A binder for this PilZ domain protein from Desulfuromonadia faces a mixed surface, largely β-strand, where lysines and arginines lie among acidic and nonpolar side chains. Covering charged groups strips away their water, a cost that must be repaid through complementary charge, hydrogen bonds and close packing. All structures and binding effects described here are inferred by computation, and none has been observed experimentally.

The target sequence is: MADKRRIKRLRKRLSVKFGLLQTDRIAFTEDISHHGLFIKTANVASPGSDVKVDLAIDETTLVRMEARVMWAKKVPANMLRLVKKSGMGVRIIRILDGEDAFNALCRELDRY

The starting design, a helical minibinder of 71 residues, is: DREEAERQGRRYARDFVELFEDYLESEGESPDEIARDFARAIRRGFPGEERRRLLRALRRLYRRALRRAAQ

Here is the predicted structure of the unmutated complex.
């Protein structure tokens, strides 16, 4: 968050399915940019890992992508009352399907 | 594969419960706000039977959250 002044981000909760080999986890995004996502999940992958991500723009529009975990924060269950939620920031490596829809979503960022 | 689909469904259900509970612990959001955002995201992102299952799970979690808040 602190360095995000140089990278515009849209605070948006969209459904994602994600995973290392297949999209076997479900979560929401917390914010979205042209080049990355913040995925709110307790099931973080290690930084440097590549993950598959299916991002649902709307009920008929899906963006399929490959991304790399740039950072991860996992909060132990016994600390949830004291510490904020787990999650990971991923950088988009490539968009396999739905790129026009993703660019349209990110166009909101260009307005500000 | 039916067994794989069922394992997938159980993983999704666990992830969903964890997400909802994590959001409840965060400051600044009420159970009503969380449930509305989750419902919107579910309707947007999941078709057919999966949507219906997740919305039912959300209703159960929301009702539980309301009961805890009333204590």
């Amino acid at each position: 968050m602190a360095d995000k002044r140089r990278i515009k981000r849209l605070r948006k909760r969209l459904s994602v399915k994600f995973g290392l080999l297949q999209t076997d986890r479900i979560a929401f995004t917390e914010d979205i940019s042209h080049h990355g996502l913040f995925i709110k999940t307790a099931n973080v992958a290690s930084p440097g890992s590549d993950v598959k991500v299916d991002l649902a723009i709307d009920e008929t529009t899906l963006v399929r992508m490959e991304a790399r975990v740039m950072w991860a924060k996992k909060v132990p269950a016994n600390m949830l009352r004291l510490v904020k939620k787990s999650g990971m920031g991923v950088r988009i490596i490539r968009i396999l399907d739905g790129e026009d829809a993703f660019n349209a979503l990110c166009r909101e960022l260009d307005r500000y | 594969d039916r067994e794989e689909a069922e394992r997938q469904g159980r993983r999704y259900a666990r992830d969903f419960v964890e997400l909802f509970e994590d959001y409840l612990e965060s400051e600044g959001e009420s159970p009503d706000e969380i449930a509305r955002d989750f419902a919107r995201a579910i309707r947007r992102g999941f078709p057919g039977e999966e949507r219906r299952r997740l919305l039912r799970a959300l209703r159960r979690l929301y009702r539980r959250a309301l009961r805890r808040a009333a204590q």

This design has no reliably predicted position on the target. Each step mutates the parent, meaning the best design so far, and is judged against it. Mutations are always in the binder.

Q: What does E18R, in helix 1, do?

A: It is computed to be unfavorable. The mutation reverses a charge, but neither design docks convincingly, so no contact can be blamed. The starting design remains the parent.

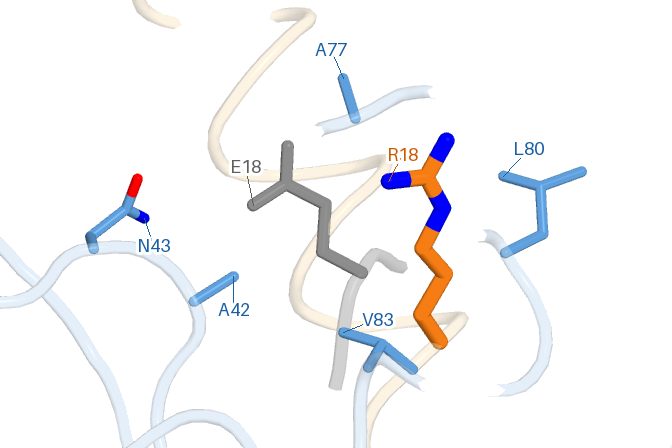
Binder mutation E18R near target A42, N43 and L80, with the old side chain gray, the new one orange and target residues blue. Here and below, any dashes link polar atoms that lie close in one sampled model; the text counts only contacts that most of the models share.

Q: What about D15N, one turn earlier?

A: The modelled interface deteriorates, and the mutation is dropped. An amide replaces a carboxylate of similar shape, but the binder's placement stays too uncertain to explain the result.

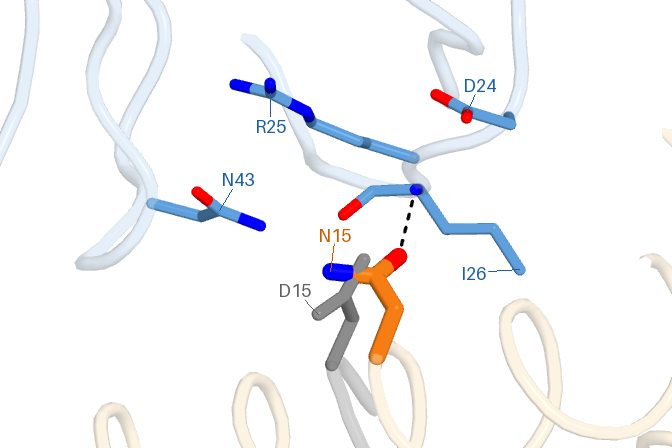
D15N with target D24, R25, I26 and N43.

Q: How does A41L, in helix 2, fare?

A: It is predicted to weaken binding and is set aside. Leucine adds nonpolar bulk, though without a dependable pose its fit cannot be judged.

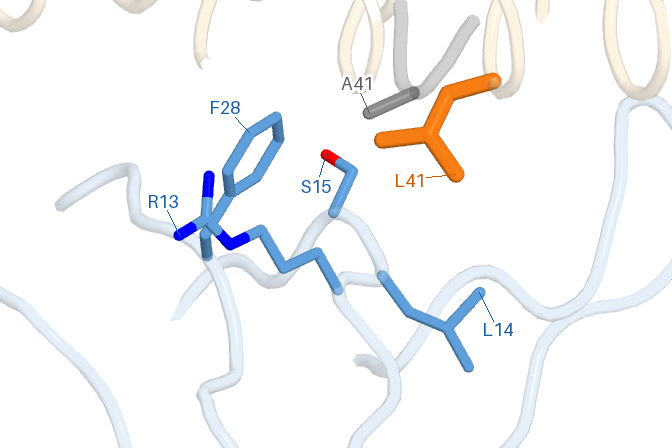
A41L with target R13, L14, S15 and F28.

Q: What follows from Q8I, early in helix 1?

A: The modelled interface improves. The binder now has a credible pose, in which I8 rests against target D24. Isoleucine cannot pair with that charge, so the benefit may come from nonpolar contact or from steadying the helix. Q8I is carried into the new parent.

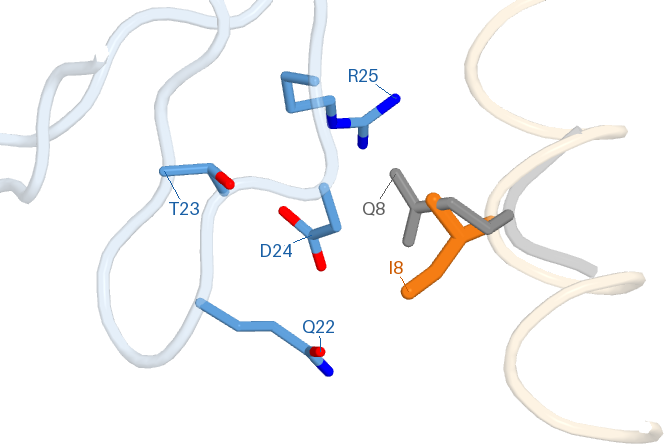
Q8I with target Q22, T23, D24 and R25.

Q: What is the effect of Y23L, further along helix 1?

A: Predicted binding is essentially unchanged, so the parent stays. Binder Y23 lies against target R13, F28 and K40 and hydrogen-bonds to target E30. Leucine retains only the F28 and K40 contacts, while binder D37 settles against target R13 and binder R44 engages target A56 and the D58 backbone. The tyrosine appears replaceable.

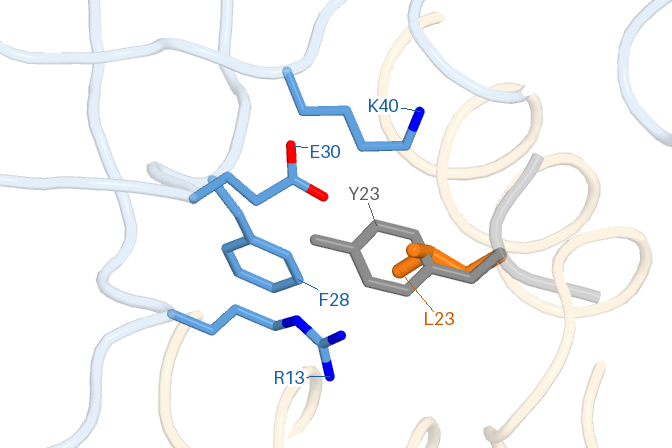
Y23L with target R13, F28, E30 and K40.

Q: And Y23W, at the same position?

A: This is computed to be unfavorable and is not kept. Tryptophan preserves the packing with target R13, F28 and K40 but loses the hydrogen bond to target E30. Leucine gives up that bond without a net penalty, so the larger ring's bulk is the likelier problem.

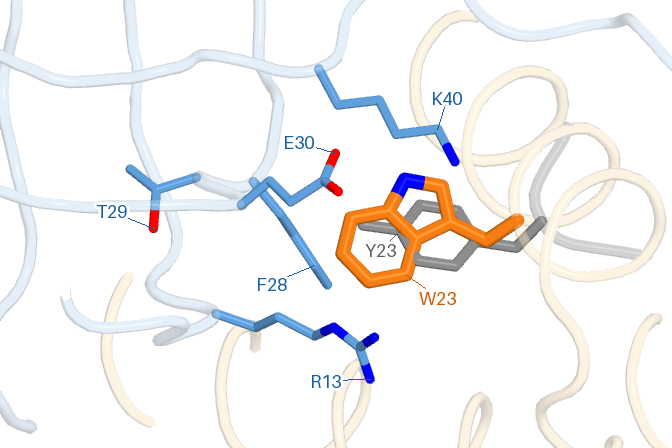
Y23W with target R13, F28, E30 and K40.

Q: What does S26E, near the end of helix 1, do?

A: It is predicted to strengthen binding. Serine only lies against target K84, whereas glutamate forms salt bridges with target K40 and K85. A longer, acidic side chain plausibly suits this lysine cluster. Elsewhere, binder D37 gains target R6 as a salt-bridge partner and binder E29 loses target R13. S26E joins Q8I in the parent.

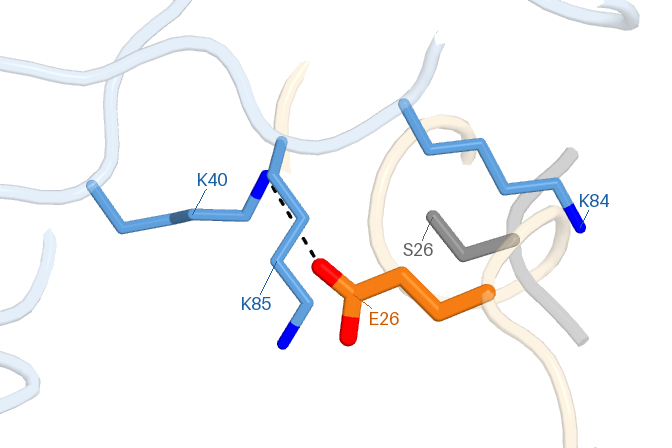
S26E with target K40, K84 and K85.

Q: What happens when D15S in helix 1 is paired with I42V in helix 2?

A: The modelled interface deteriorates sharply, and both are discarded. Binder D15 forms a salt bridge with target R25 and hydrogen-bonds to target N43 and the I26 backbone. Serine keeps the backbone bond but merely lies against R25, and the binder's E4 and I8 lose their contacts nearby. Residue 42 only grazes target S15 in either form. The missing charge is a reasonable suspect, although neither mutation is tested alone.

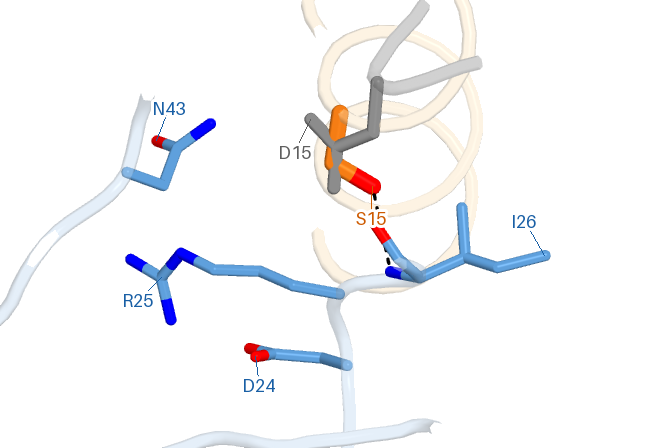
D15S with target D24, R25, I26 and N43.

Q: How does D22E, in helix 1, compare?

A: It is computed to be about neutral and is not adopted. Either acid forms a salt bridge with target K40. Glutamate also reaches target A42 and L80, to no evident benefit.

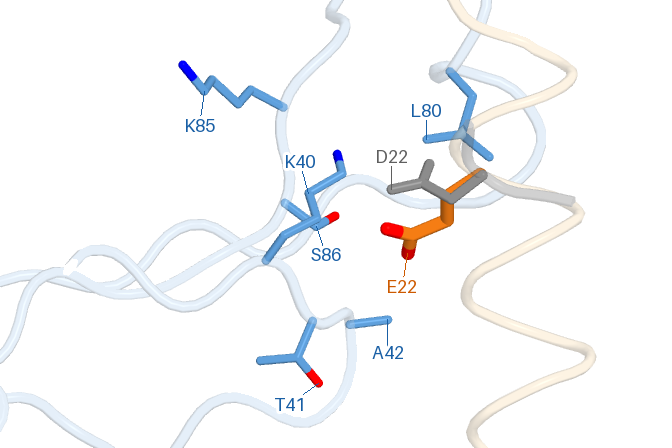
D22E with target K40, A42 and L80.

Q: What comes of combining E18R in helix 1 with D37Q in helix 2?

A: The pair is predicted to weaken binding greatly and is rejected. Binder residue 18 trades a hydrogen bond with target N43 for contact with target A42. Binder D37 loses its salt bridges to target R6 and R13 and its packing on L10, leaving glutamine hydrogen-bonded to R13. Binder E26 and E29 pair with R13 instead, apparently without compensating. This step cannot divide the blame.

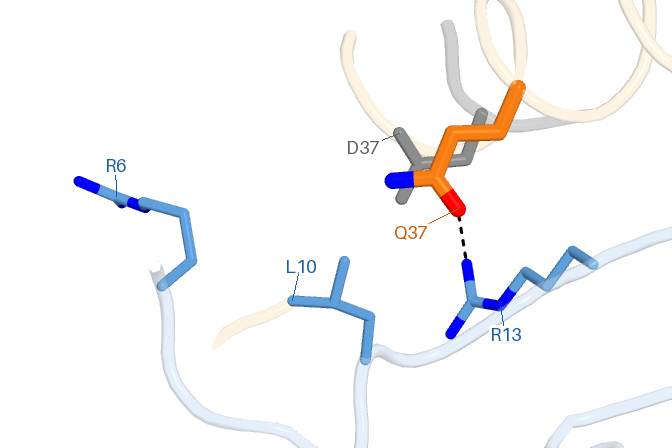
D37Q with target R6, L10 and R13.

Q: What does D37Q do by itself?

A: It is computed to be strongly unfavorable, so D37 stays. Again a hydrogen bond to target R13 replaces the salt bridges with target R6 and R13. Binder R44 also lets go of the target I57 backbone, and binder F46 of target S15. In this parent, the negative charge seems to anchor helix 2.

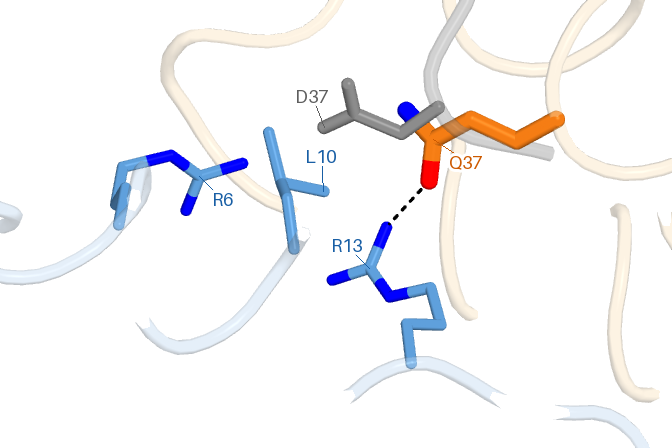
D37Q with target R6, L10 and R13.

Q: What if I34V, also in helix 2, accompanies D37Q?

A: The modelled interface deteriorates, though less than with D37Q alone, and neither is kept. The same salt bridges disappear, and binder L19 leaves target F28. Residue 34 has no lasting contact with the target as either isoleucine or valine, so the contacts do not explain the milder loss.

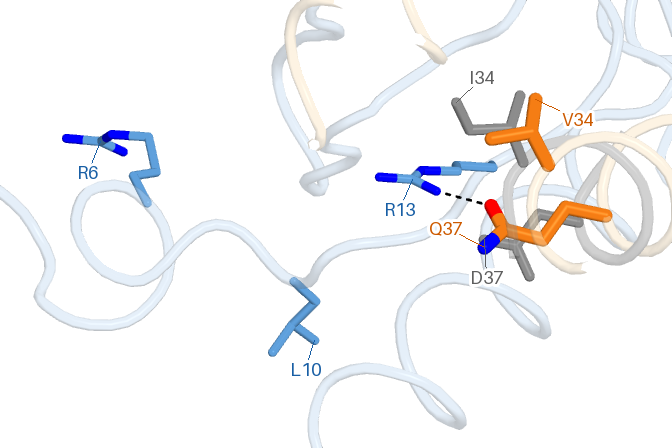
D37Q and I34V, with target R6, L10 and R13.

Q: How does A41Y, in helix 2, fare?

A: Predicted binding stays about level, and the parent is retained. Like alanine, tyrosine touches target F28 and hydrogen-bonds through its backbone to target S15. Its ring adds packing with target L10 and R13, but binder D37 loses its R13 salt bridge and binder R44 its bond to the target I57 backbone. These changes may cancel.

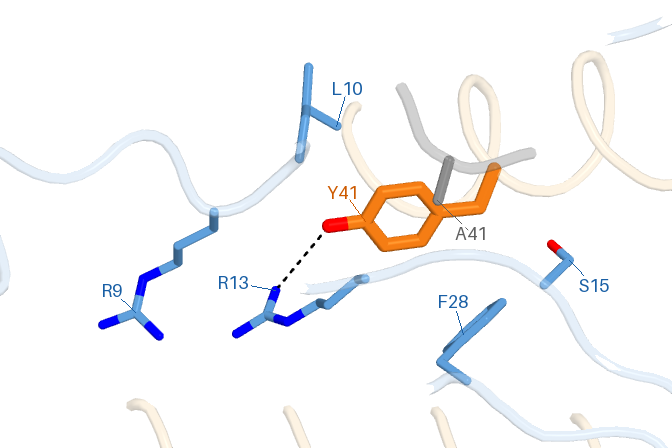
A41Y with target L10, R13, S15 and F28.

Q: What do F16L and Y23Q, both in helix 1, do together?

A: The modelled interface improves greatly. Binder L16 packs against target F28, as the phenylalanine did. Binder Q23 only brushes target R13 and K40, giving up tyrosine's packing and its hydrogen bond to target E30. Meanwhile binder I42 reaches target F28, and binder L54 reaches target I26. Smaller side chains may let the helices settle better onto this nonpolar patch, though neither mutation can be credited separately. Both enter the parent, alongside Q8I and S26E.

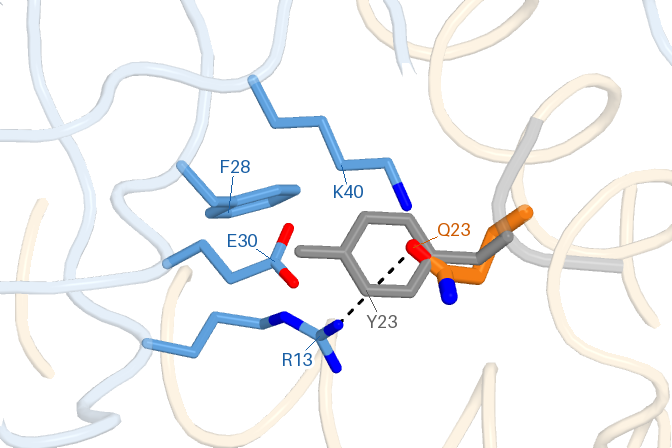
Y23Q with target R13, F28, E30 and K40.

Q: What results from Q23Y together with D37Q?

A: The combination is computed to be highly unfavorable and is dropped. The restored tyrosine packs against target R13, F28 and K40, yet binder I42 loses target F28. Binder residue 37 exchanges its salt bridge with target R13 for a hydrogen bond. Either change could contribute.

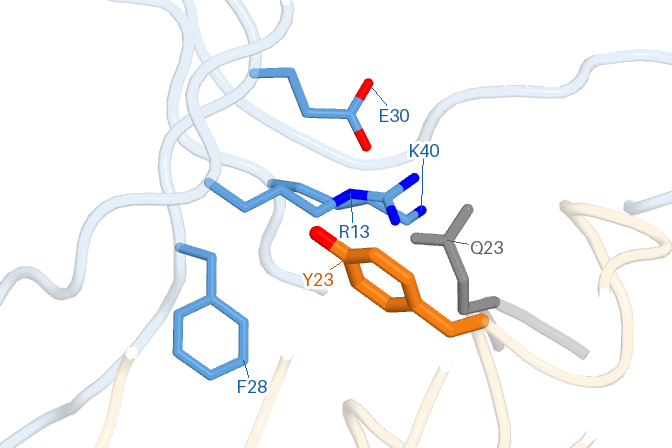
Q23Y with target R13, F28, E30 and K40.

Q: And Q23Y with R14E, both in helix 1?

A: This is predicted to weaken binding, so the parent stands. Binder residue 14 makes no persistent target contact with either charge. Tyrosine regains its hydrogen bond to target E30, but binder I42 again parts from target F28. That recurring loss suggests the ring interferes with packing nearby, although an effect of R14E is not excluded.

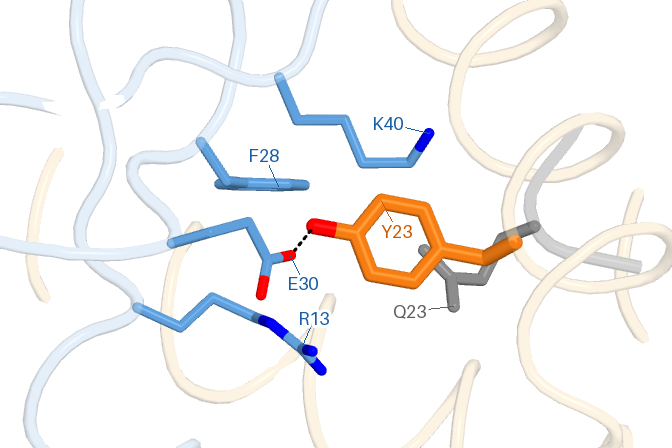
Q23Y with target R13, F28, E30 and K40.

Q: What does D37Q alone do in the present parent?

A: The modelled interface is roughly unchanged, and D37 is retained. Glutamine still lies against target R13, with a hydrogen bond replacing the salt bridge. Here D37 has no pairing with target R6 to lose, which may explain why the same mutation costs so much more in the earlier parent. The result also casts suspicion on Q23Y in its pairing with D37Q.

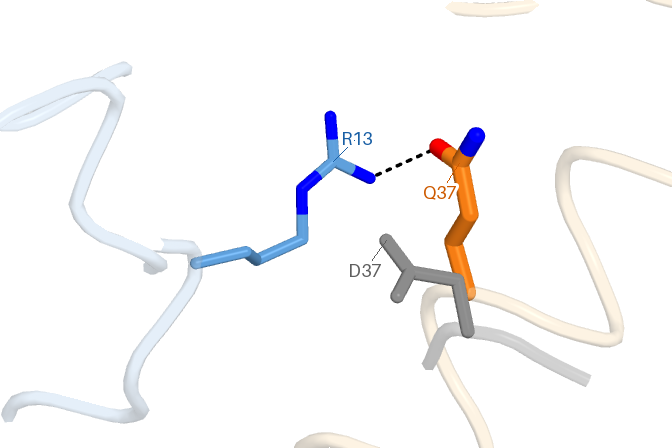
D37Q with target R13.

Q: What happens when G45I, in helix 2, accompanies D37Q?

A: Binding is predicted to weaken drastically, and the pair is rejected. The binder no longer has a trustworthy pose. In the parent, G45 just skims target S15 and A56. Since D37Q alone is tolerated, the likely cause is a branched side chain where there is little room for one.

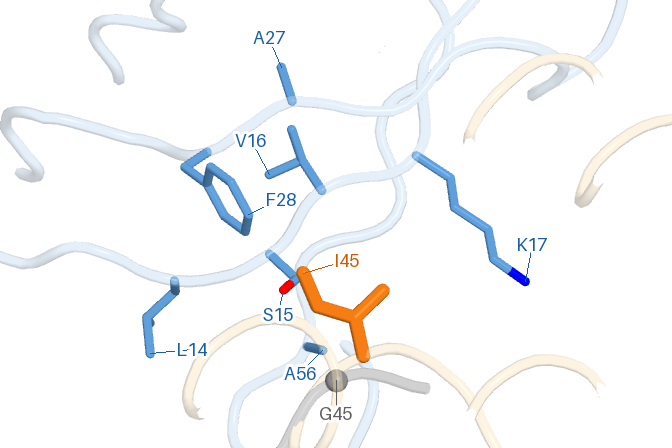
G45I laid onto the parent's pose, with target L14, S15, V16, K17 and A56.

Q: What is the effect of L19F with E27D, both in helix 1?

A: They are computed to be very unfavorable, and neither is kept. Binder L19 packs against target A27 and F28, and phenylalanine extends this to target I26, K40 and T41. However, binder L54 loses target I26, and binder E18 its hydrogen bond to target N43. Shortening binder E27 removes a faint contact with target K84. Crowding by the ring is plausible, but the mutations are not separated.

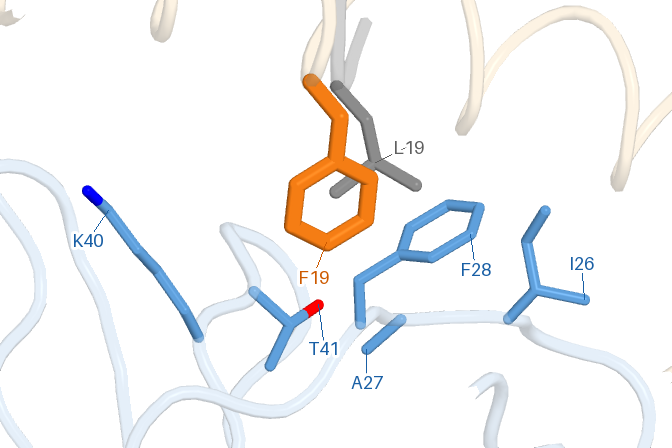
L19F with target I26, A27, F28, K40 and T41.

The best design overall carries Q8I, F16L, Y23Q and S26E. Its modelled interface is confident and greatly improved over the start.

Its sequence is: DREEAERIGRRYARDLVELFEDQLEEEGESPDEIARDFARAIRRGFPGEERRRLLRALRRLYRRALRRAAQ

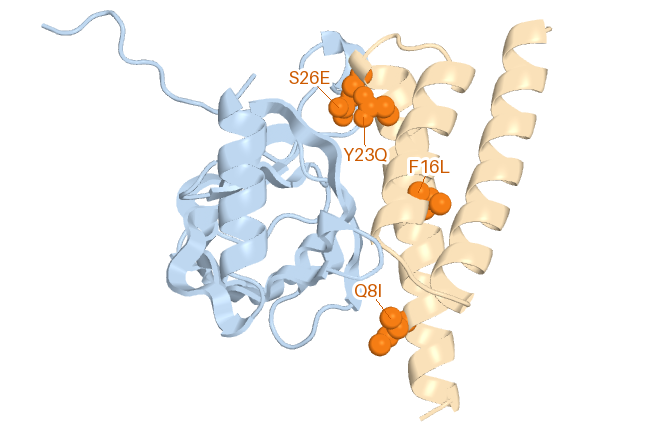
The final complex, with the target pale blue, the binder pale orange and side chains that differ from the start as orange spheres.

The predictions favor a snug nonpolar center. Target F28 is covered by binder L16, L19, F38, A41 and I42, and target I26 by binder Y12, F46 and L54. Leucine at binder position 16 with glutamine at 23 is the preferred combination. Isoleucine is favored at 8, although it has no steady target contact in the final model.

Around that center, the predictions mostly favor acids facing the target's basic residues: binder D15 with target R25, E26 with K40, D37 with R13, E25 with R81 and E50 with K17. How much D37's charge matters depends on the parent. Binder R11 and R51 answer target D24 and E59, while binder E18 hydrogen-bonds to target N43.

The predictions argue against removing the acids at binder positions 15 and 18, against a large aromatic ring at 23 and, more tentatively, against phenylalanine at 19. Position 45 appears best left as glycine. Extra contacts from a larger side chain bring no predicted gain here when they displace existing ones.